# Reading a nanobody interface, edit by edit

Let's begin with the surface our nanobody covers: a helix near the target's N-terminus, a neighbouring loop, and several strands with a charged turn. The target is a ChsH2 rubredoxin-like zinc ribbon domain-containing protein from Sulfolobaceae.

Here is the target: MNLNEIIQTYYEYFNKEKLPYIKCTNCGHVFYYPRAICPKCLSKKLLIMESKGEGEIYSETKFVNEKGQVTIVGLIKLEEGFMIYANILTNRLEDVSMNKKVKVKFKEVIKEQKFPFFTTIS

And here is our starting nanobody: QLQLVESGGGLVQAGGSLRLSCTASGSSYYMGWFRQGPGKEREFVAYIRVYGGSTYYADSVKGRFTISRDNAKNTLYLQMNSLKSEDTAVYYCAASTRFGFFPVTVWGKGTRVTVSS

The predicted pose of the binder on its target:
């Protein structure tokens, strides 16, 4: 699989509300960001997997725009052992902290294309 | 850091055409155009997926505007045909530089388009 094919597969997964990740079948390394070669061992033996979409906040940053609206982004550690940088959705800002449990939610941000977001779970 | 430089704005008669350009200093996953009319909020116009080339349009511009990209020049285009007075706005080039992270992460400075009747 070349890089373009991997990226297209990710977009298809997003529209099906599935969170993909990559596992290297040579060394077992798991990672999220599309690469055609394992970043750990340089093998081309890669498999696209589906995550359960469950994990926890590793770190977060809050941004305030010129209208006073708060955007939260963070590094999420998925139970499968990979990291993703994504938007965090919450009803309450105080619910967003390191180690808080999160689950993936998909939103159609532009017509016909969904993207992954993470929400806090009680 | 990715930088976006727009050009091609100007004054045009209703029913006319203009082509906007945006040169990017680096790579991205989506590129697109937004616009802000007088007294309005910034609104989506068109987007193109860098990998695969899929295009997306706001309903208000479908059939009149065409987004395209020249990979060799790292340049995004917006061909605007059948222009109307309501298309008068500052047009911003935008990019999403983090995979799977939407909305926009980088904005250009904008180029002004004025459509006269």
């Amino acid at each position: 699989m070349n890089l373009n094919e991997i990226i297209q597969t990710y977009y298809e997964y997003f529209n099906k509300e599935k969170l993909p990740y990559i596992k290297c079948t040579n060394c077992g390394h798991v990672f999220y960001y599309p690469r055609a070669i394992c970043p750990k061992c340089l093998s081309k033996k890669l498999l696209i997997m589906e995550s359960k979409g469950e994990g926890e906040i590793y770190s977060e940053t809050k941004f305030v725009n010129e209208k006073g609206q708060v955007t939260i982004v963070g590094l999420i550690k998925l139970e499968e052992g990979f990291m993703i940088y994504a938007n965090i959705l919450t009803n309450r800002l105080e619910d967003v902290s390191m180690n808080k449990k999160v689950k993936v939610k998909f939103k159609e941000v532009i017509k016909e294309q969904k993207f992954p977001f993470f929400t806090t779970i009680s | 850091q990715l930088q976006l430089v727009e050009s091609g704005g100007g004054l045009v008669q209703a029913g006319g055409s203009l082509r906007l350009s945006c040169t990017a200093s680096g790579s991205s996953y989506y590129m697109g155009w937004f616009r802000q009319g007088p007294g309005k909020e910034r609104e989506f116009v068109a987007y193109i997926r860098v990998y695969g080339g899929s295009t997306y349009y706001a309903d208000s511009v479908k059939g009149r505007f065409t987004i395209s990209r020249d990979n060799a020049k790292n340049t995004l285009y917006l061909q605007m045909n059948s222009l109307k007075s309501e298309d008068t706005a500052v047009y911003y080039c935008a990019a999403s530089t983090r995979f799977g992270f939407f909305p926009v992460t980088v904005w250009g400075k904008g180029t002004r388009v004025t459509v006269s009747s």

Numbering runs sequentially along each chain, without an antibody scheme. Every structure and binding effect here is computed, and only experiments could confirm them. Each candidate edits the running best nanobody and is compared with it.

## 1. F102M

Binder F102 rests against target V109, I110 and F115. My guess, from the prediction, is that F102M leaves binding about unchanged. Methionine only grazes target N87 and F117, so the ring seems dispensable. We keep the starting design.

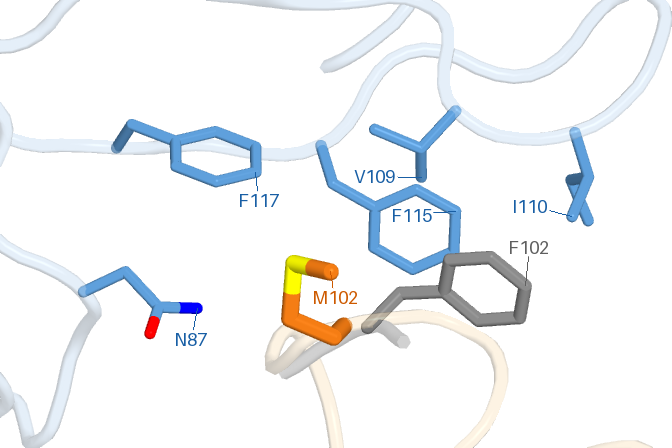
F102M, with the old side chain gray, the new one orange, and target N87, V109, I110, F115 and F117 blue. Dashes in these pictures mark polar contacts in a single prediction; only those that persist from model to model count as bonds in the text.

## 2. F99D and F102I

Alongside F102, we edit binder F99, nestled among target I7, Y10, Y11, F14, Y32, Y33 and P34. When F99D and F102I are introduced, the predicted complex is weaker. No reliable pose emerges. Burying a charge probably hurts, though I can't separate the edits.

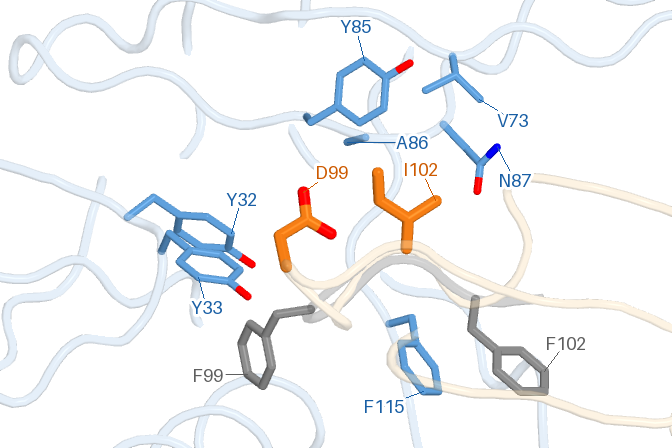
F99D and F102I, with target Y32, Y33, Y85 and F115.

## 3. G52T

Binder G52 just brushes target N4 and Q8. After G52T, the binder is predicted to bind more loosely. Its placement is uncertain; perhaps threonine, branching right beside the backbone, fits poorly here.

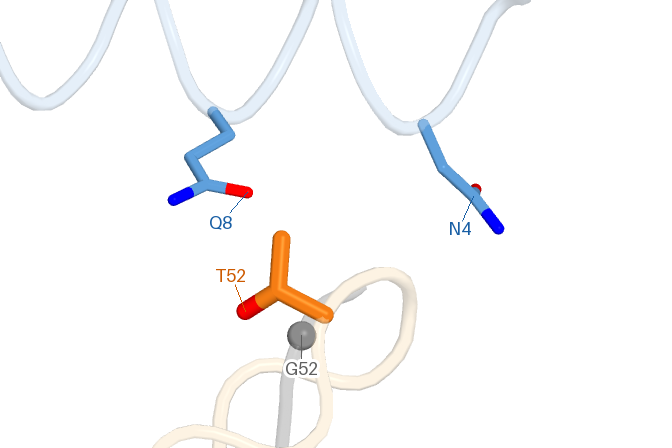
G52T beside target N4 and Q8.

## 4. Y56I

Binder Y56 lies against target I110 and Q113. The complex bearing Y56I is expected to be looser than with the running best. Without a dependable structure, I can only suspect that isoleucine fails to replace the ring's packing.

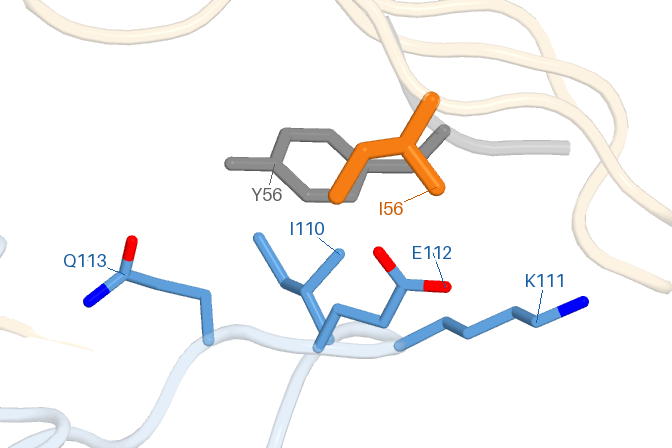
Y56I with target I110 through Q113.

## 5. Y30M and F102M

Binder Y30 touches target Y11, I110 and F115, sharing the last two with binder F102. Together, Y30M and F102M render the binder far more potent in predicted binding.

M30 keeps target Y11 and F115, while M102 makes only glancing contact. Binder Y29 now meets target I7, and binder F44 and Y47 engage target K111, although binder E41 loses its salt bridge to target K67. Since F102M alone changes little, Y30M appears decisive, at least in its company. Perhaps flexible methionine lets the surfaces settle together. Both edits carry forward.

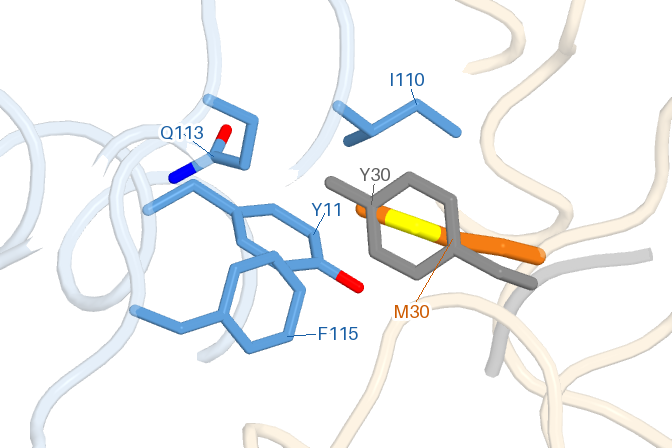
Y30M among target Y11, I110, Q113 and F115.

## 6. Y51F and R98G

Binder Y51 covers target L3, N4 and I7, while binder R98 skims target Y85. Swapping in Y51F and R98G is predicted to leave a far weaker binder. Its contacts are unresolved. Glycine may make the binding loop too floppy, but neither edit is tested alone.

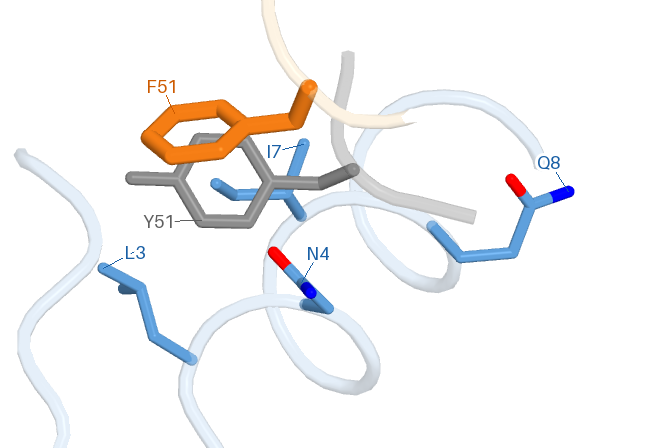
Y51F near target L3, N4, I7 and Q8.

## 7. G52Q

In the running best, G52's backbone hydrogen-bonds to target N4. My reading of the prediction is that G52Q strengthens binding. Glutamine hydrogen-bonds to the backbone of target N4 and lies along Q8 and Y11. Unlike threonine, it branches far from its own backbone, which may let it reach the helix without crowding. We keep it.

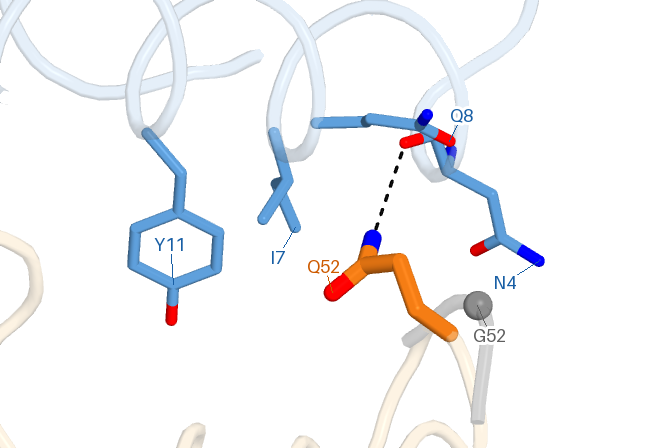
G52Q with target N4, I7, Q8 and Y11.

## 8. R49V

Binder R49 leans on target Y11 and hydrogen-bonds to target Q113. When R49V is introduced, the modelled complex is far weaker. I have no trustworthy pose, but valine's side chain cannot hydrogen-bond and probably reaches neither partner.

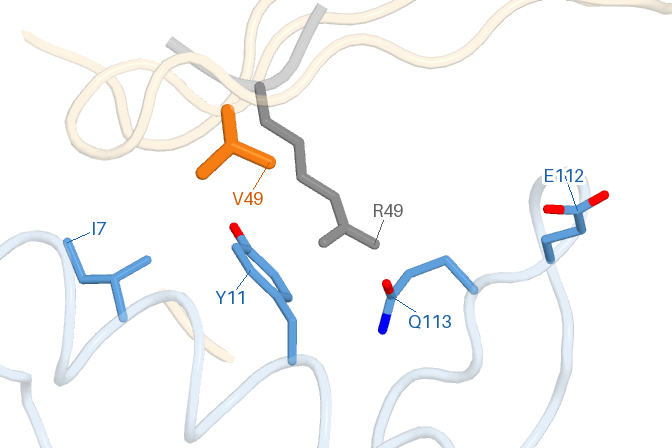
R49V with target Y11 and Q113.

## 9. R98L

Binder R98 sits against target Y85. After R98L, the binder is expected to bind much more loosely. No clear arrangement emerges. That modest contact hardly explains the loss, though arginine's charge may suit the aromatic ring.

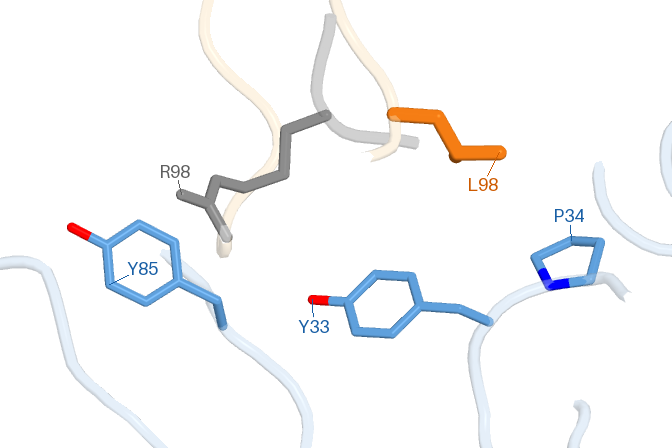
R98L laid onto the earlier design's pose, with target Y33, P34 and Y85.

## 10. Q52S and P103E

Binder Q52 meets target N4, Q8 and Y11; binder P103 meets target V109, I110 and F115. The complex bearing Q52S and P103E is computed to be far looser than with the running best. Its geometry is uncertain. Serine's short reach, a charge against greasy residues, or both could be responsible.

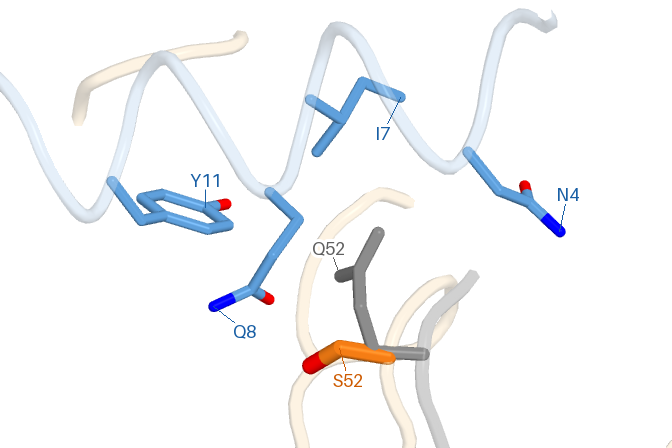
Q52S beside target N4, I7, Q8 and Y11.

## 11. Y56K

Binder Y56 now touches target E112. Y56K renders the binder neither more nor less potent in predicted binding. Lysine forms a salt bridge with that glutamate, but the cost of shedding water may cancel the gain. Tyrosine stays.

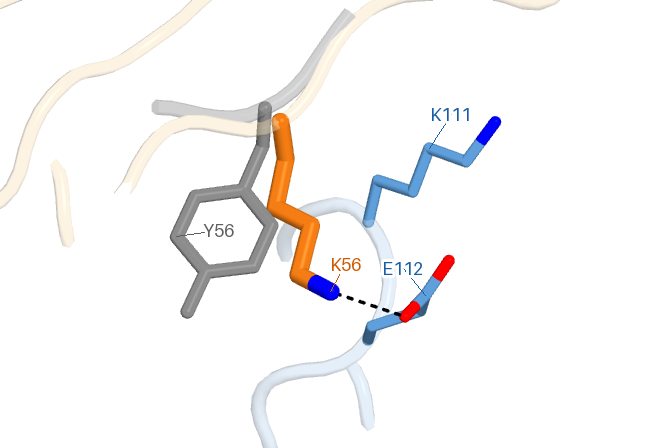
Y56K with target K111 and E112.

## 12. Y29I

Binder Y29 presses on target I7. Swapping in Y29I is expected to leave a much weaker binder. It cannot be placed reliably, and one lost contact is a thin explanation; the ring might also shape its own loop.

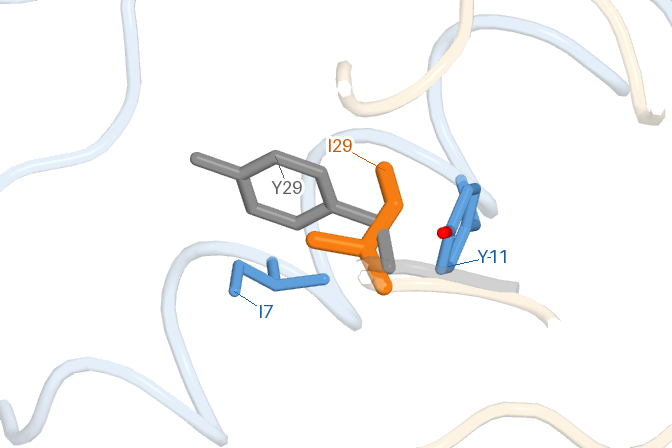
Y29I laid onto the earlier design's pose, with target I7 and Y11.

## 13. V104F

Binder V104 has no consistent contact with the target. Going by the prediction, my guess is that V104F strengthens binding. The new ring reaches target I110, and binder F34 joins it there. The larger side chain plausibly covers hydrophobic surface that valine leaves open. This becomes the running best.

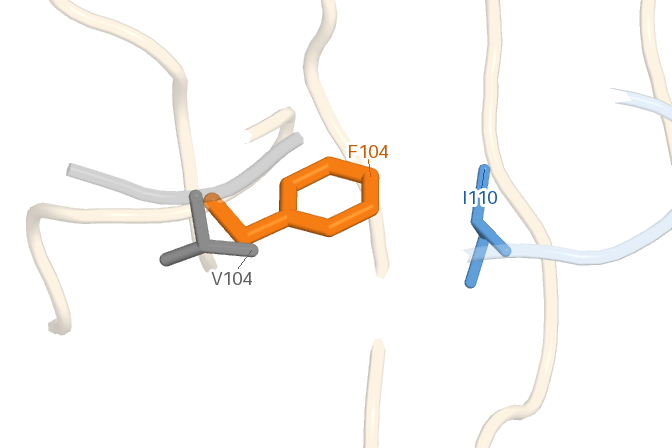
V104F beside target I110.

## 14. F99L and F104R

Binder F99 nestles among target I7, Y10, Y11, F14 and P34, and binder F104 covers target I110. When F99L and F104R are introduced, the predicted complex is far weaker. No convincing pose remains. Leucine may underfill the aromatic pocket, and arginine may suit I110 poorly; I can't apportion blame.

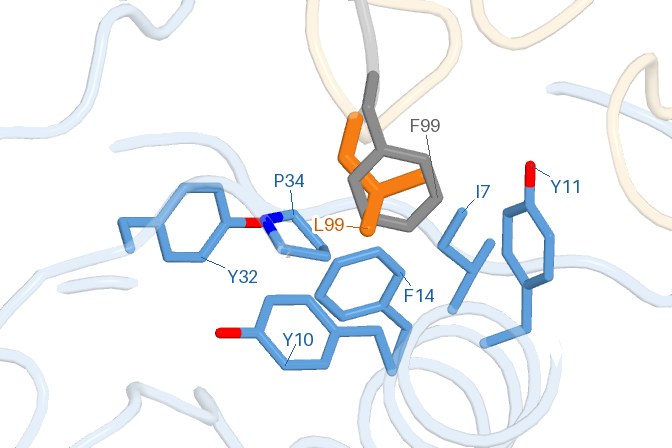
F99L among target I7, Y10, Y11, F14, Y32 and P34.

## 15. Y56I

We revisit this edit with binder Y56 now against target E112. After Y56I, the binder is predicted to bind about as before. Isoleucine touches target K111 and E112. The contrast with candidate 4 may arise because tyrosine no longer has contacts with target I110 and Q113 to lose. The running best stands.

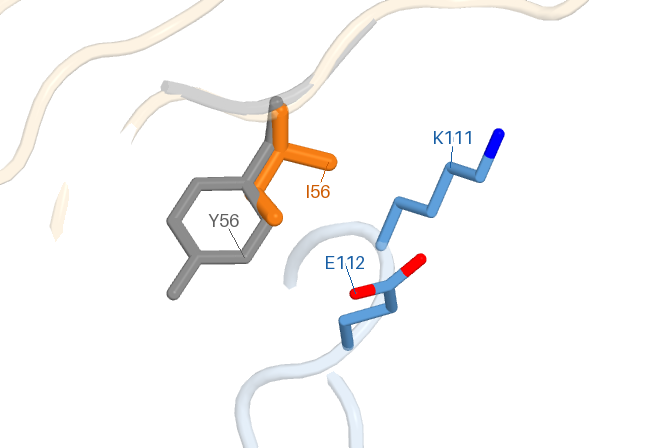
Y56I with target K111 and E112.

## 16. R49F

Binder R49 still bridges target Y11 and Q113. The complex bearing R49F is modelled as looser than with the running best. Phenylalanine touches both partners but loses the hydrogen bond. Taken with valine, this suggests that both reach and a polar tip matter.

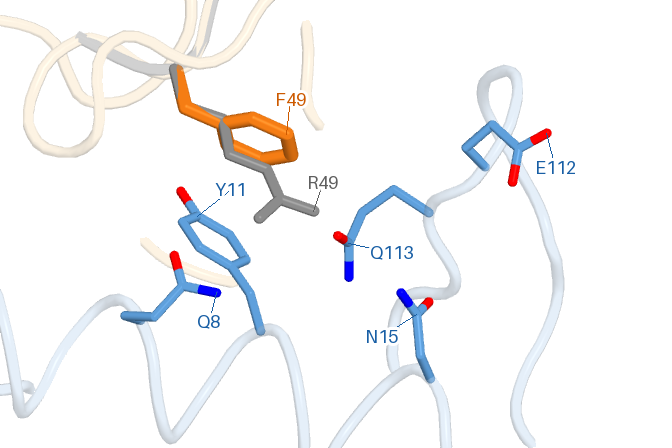
R49F with target Y11, N15 and Q113.

## 17. F101D

Binder F101 spreads over target V73, Y85, A86 and N87. F101D renders the binder less potent in computed binding. Aspartate merely brushes target Y85, A86 and F115, and binder P103 loses target I110. A small, charged group seems ill suited to this largely nonpolar patch.

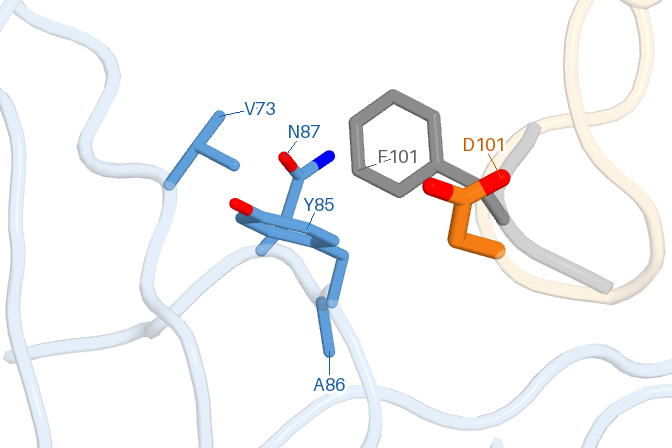
F101D over target V73, Y85, A86 and N87.

## 18. Y47E

Binder Y47 rests on target I110 and hydrogen-bonds to the backbone of target K111. Swapping in Y47E is predicted to leave a far weaker binder. The pose is unsettled, but glutamate presumably replaces neither the ring's packing nor its hydrogen bond.

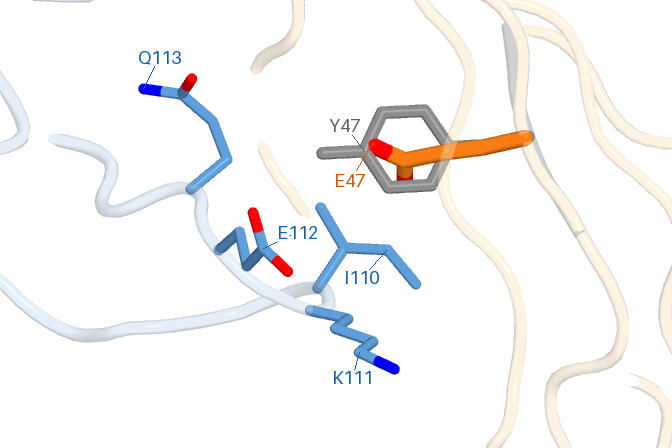
Y47E laid onto the earlier design's pose, with target I110 through Q113.

## 19. Y51F and Y56F

Binder Y51 contacts target L3, N4 and I7, and binder Y56 contacts target E112. My reading is that Y51F with Y56F leaves predicted binding about unchanged. F51 retains target L3, I7 and a backbone hydrogen bond to N4; F56 retains target E112. Both hydroxyls seem dispensable, which casts suspicion on R98G in candidate 6. Neither edit is kept.

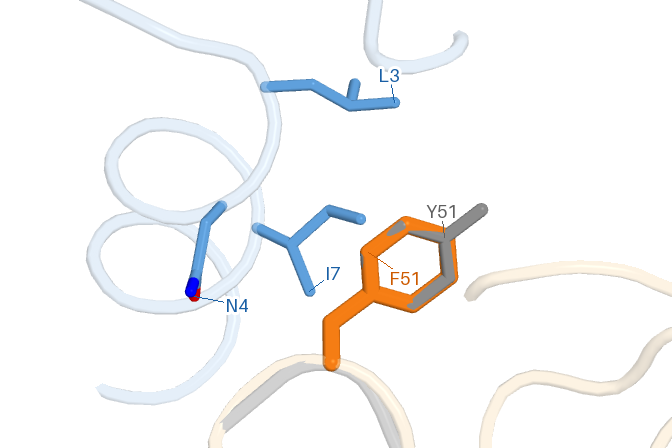
Y51F beside target L3, N4 and I7.

## What this target wants

Our overall best is candidate 13, carrying Y30M, G52Q, F102M and V104F, with far better predicted binding than the start.

Here is its sequence: QLQLVESGGGLVQAGGSLRLSCTASGSSYMMGWFRQGPGKEREFVAYIRVYQGSTYYADSVKGRFTISRDNAKNTLYLQMNSLKSEDTAVYYCAASTRFGFMPFTVWGKGTRVTVSS

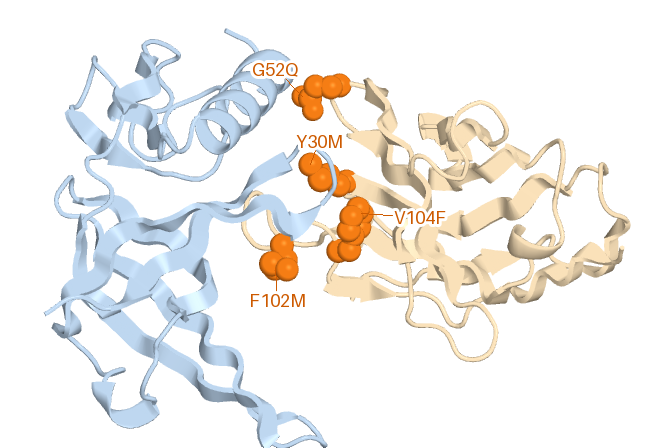
The final complex, target pale blue and binder pale orange, with side chains that differ from the start as orange spheres.

So what should you take home? Along the target's helix, the predictions favor flexible methionine at binder position 30, glutamine at 52, and aromatic rings at 29 and probably 99. They favor arginine at 49, which combines packing with a hydrogen bond, and at 98, beside target Y85.

Across the strands, they favor rings at binder positions 47 and 104 around target I110, and at 101 over target V73 and A86. Binder position 102 accepts methionine, 51 can apparently lose its hydroxyl, and 56 is tolerant once it sits against target E112.

The predictions discourage acids at binder positions 47 and 101, and shorter, branched side chains at 29, 49 and 98. Charges at 99, 103 and 104 also look risky, although that evidence comes only from paired edits.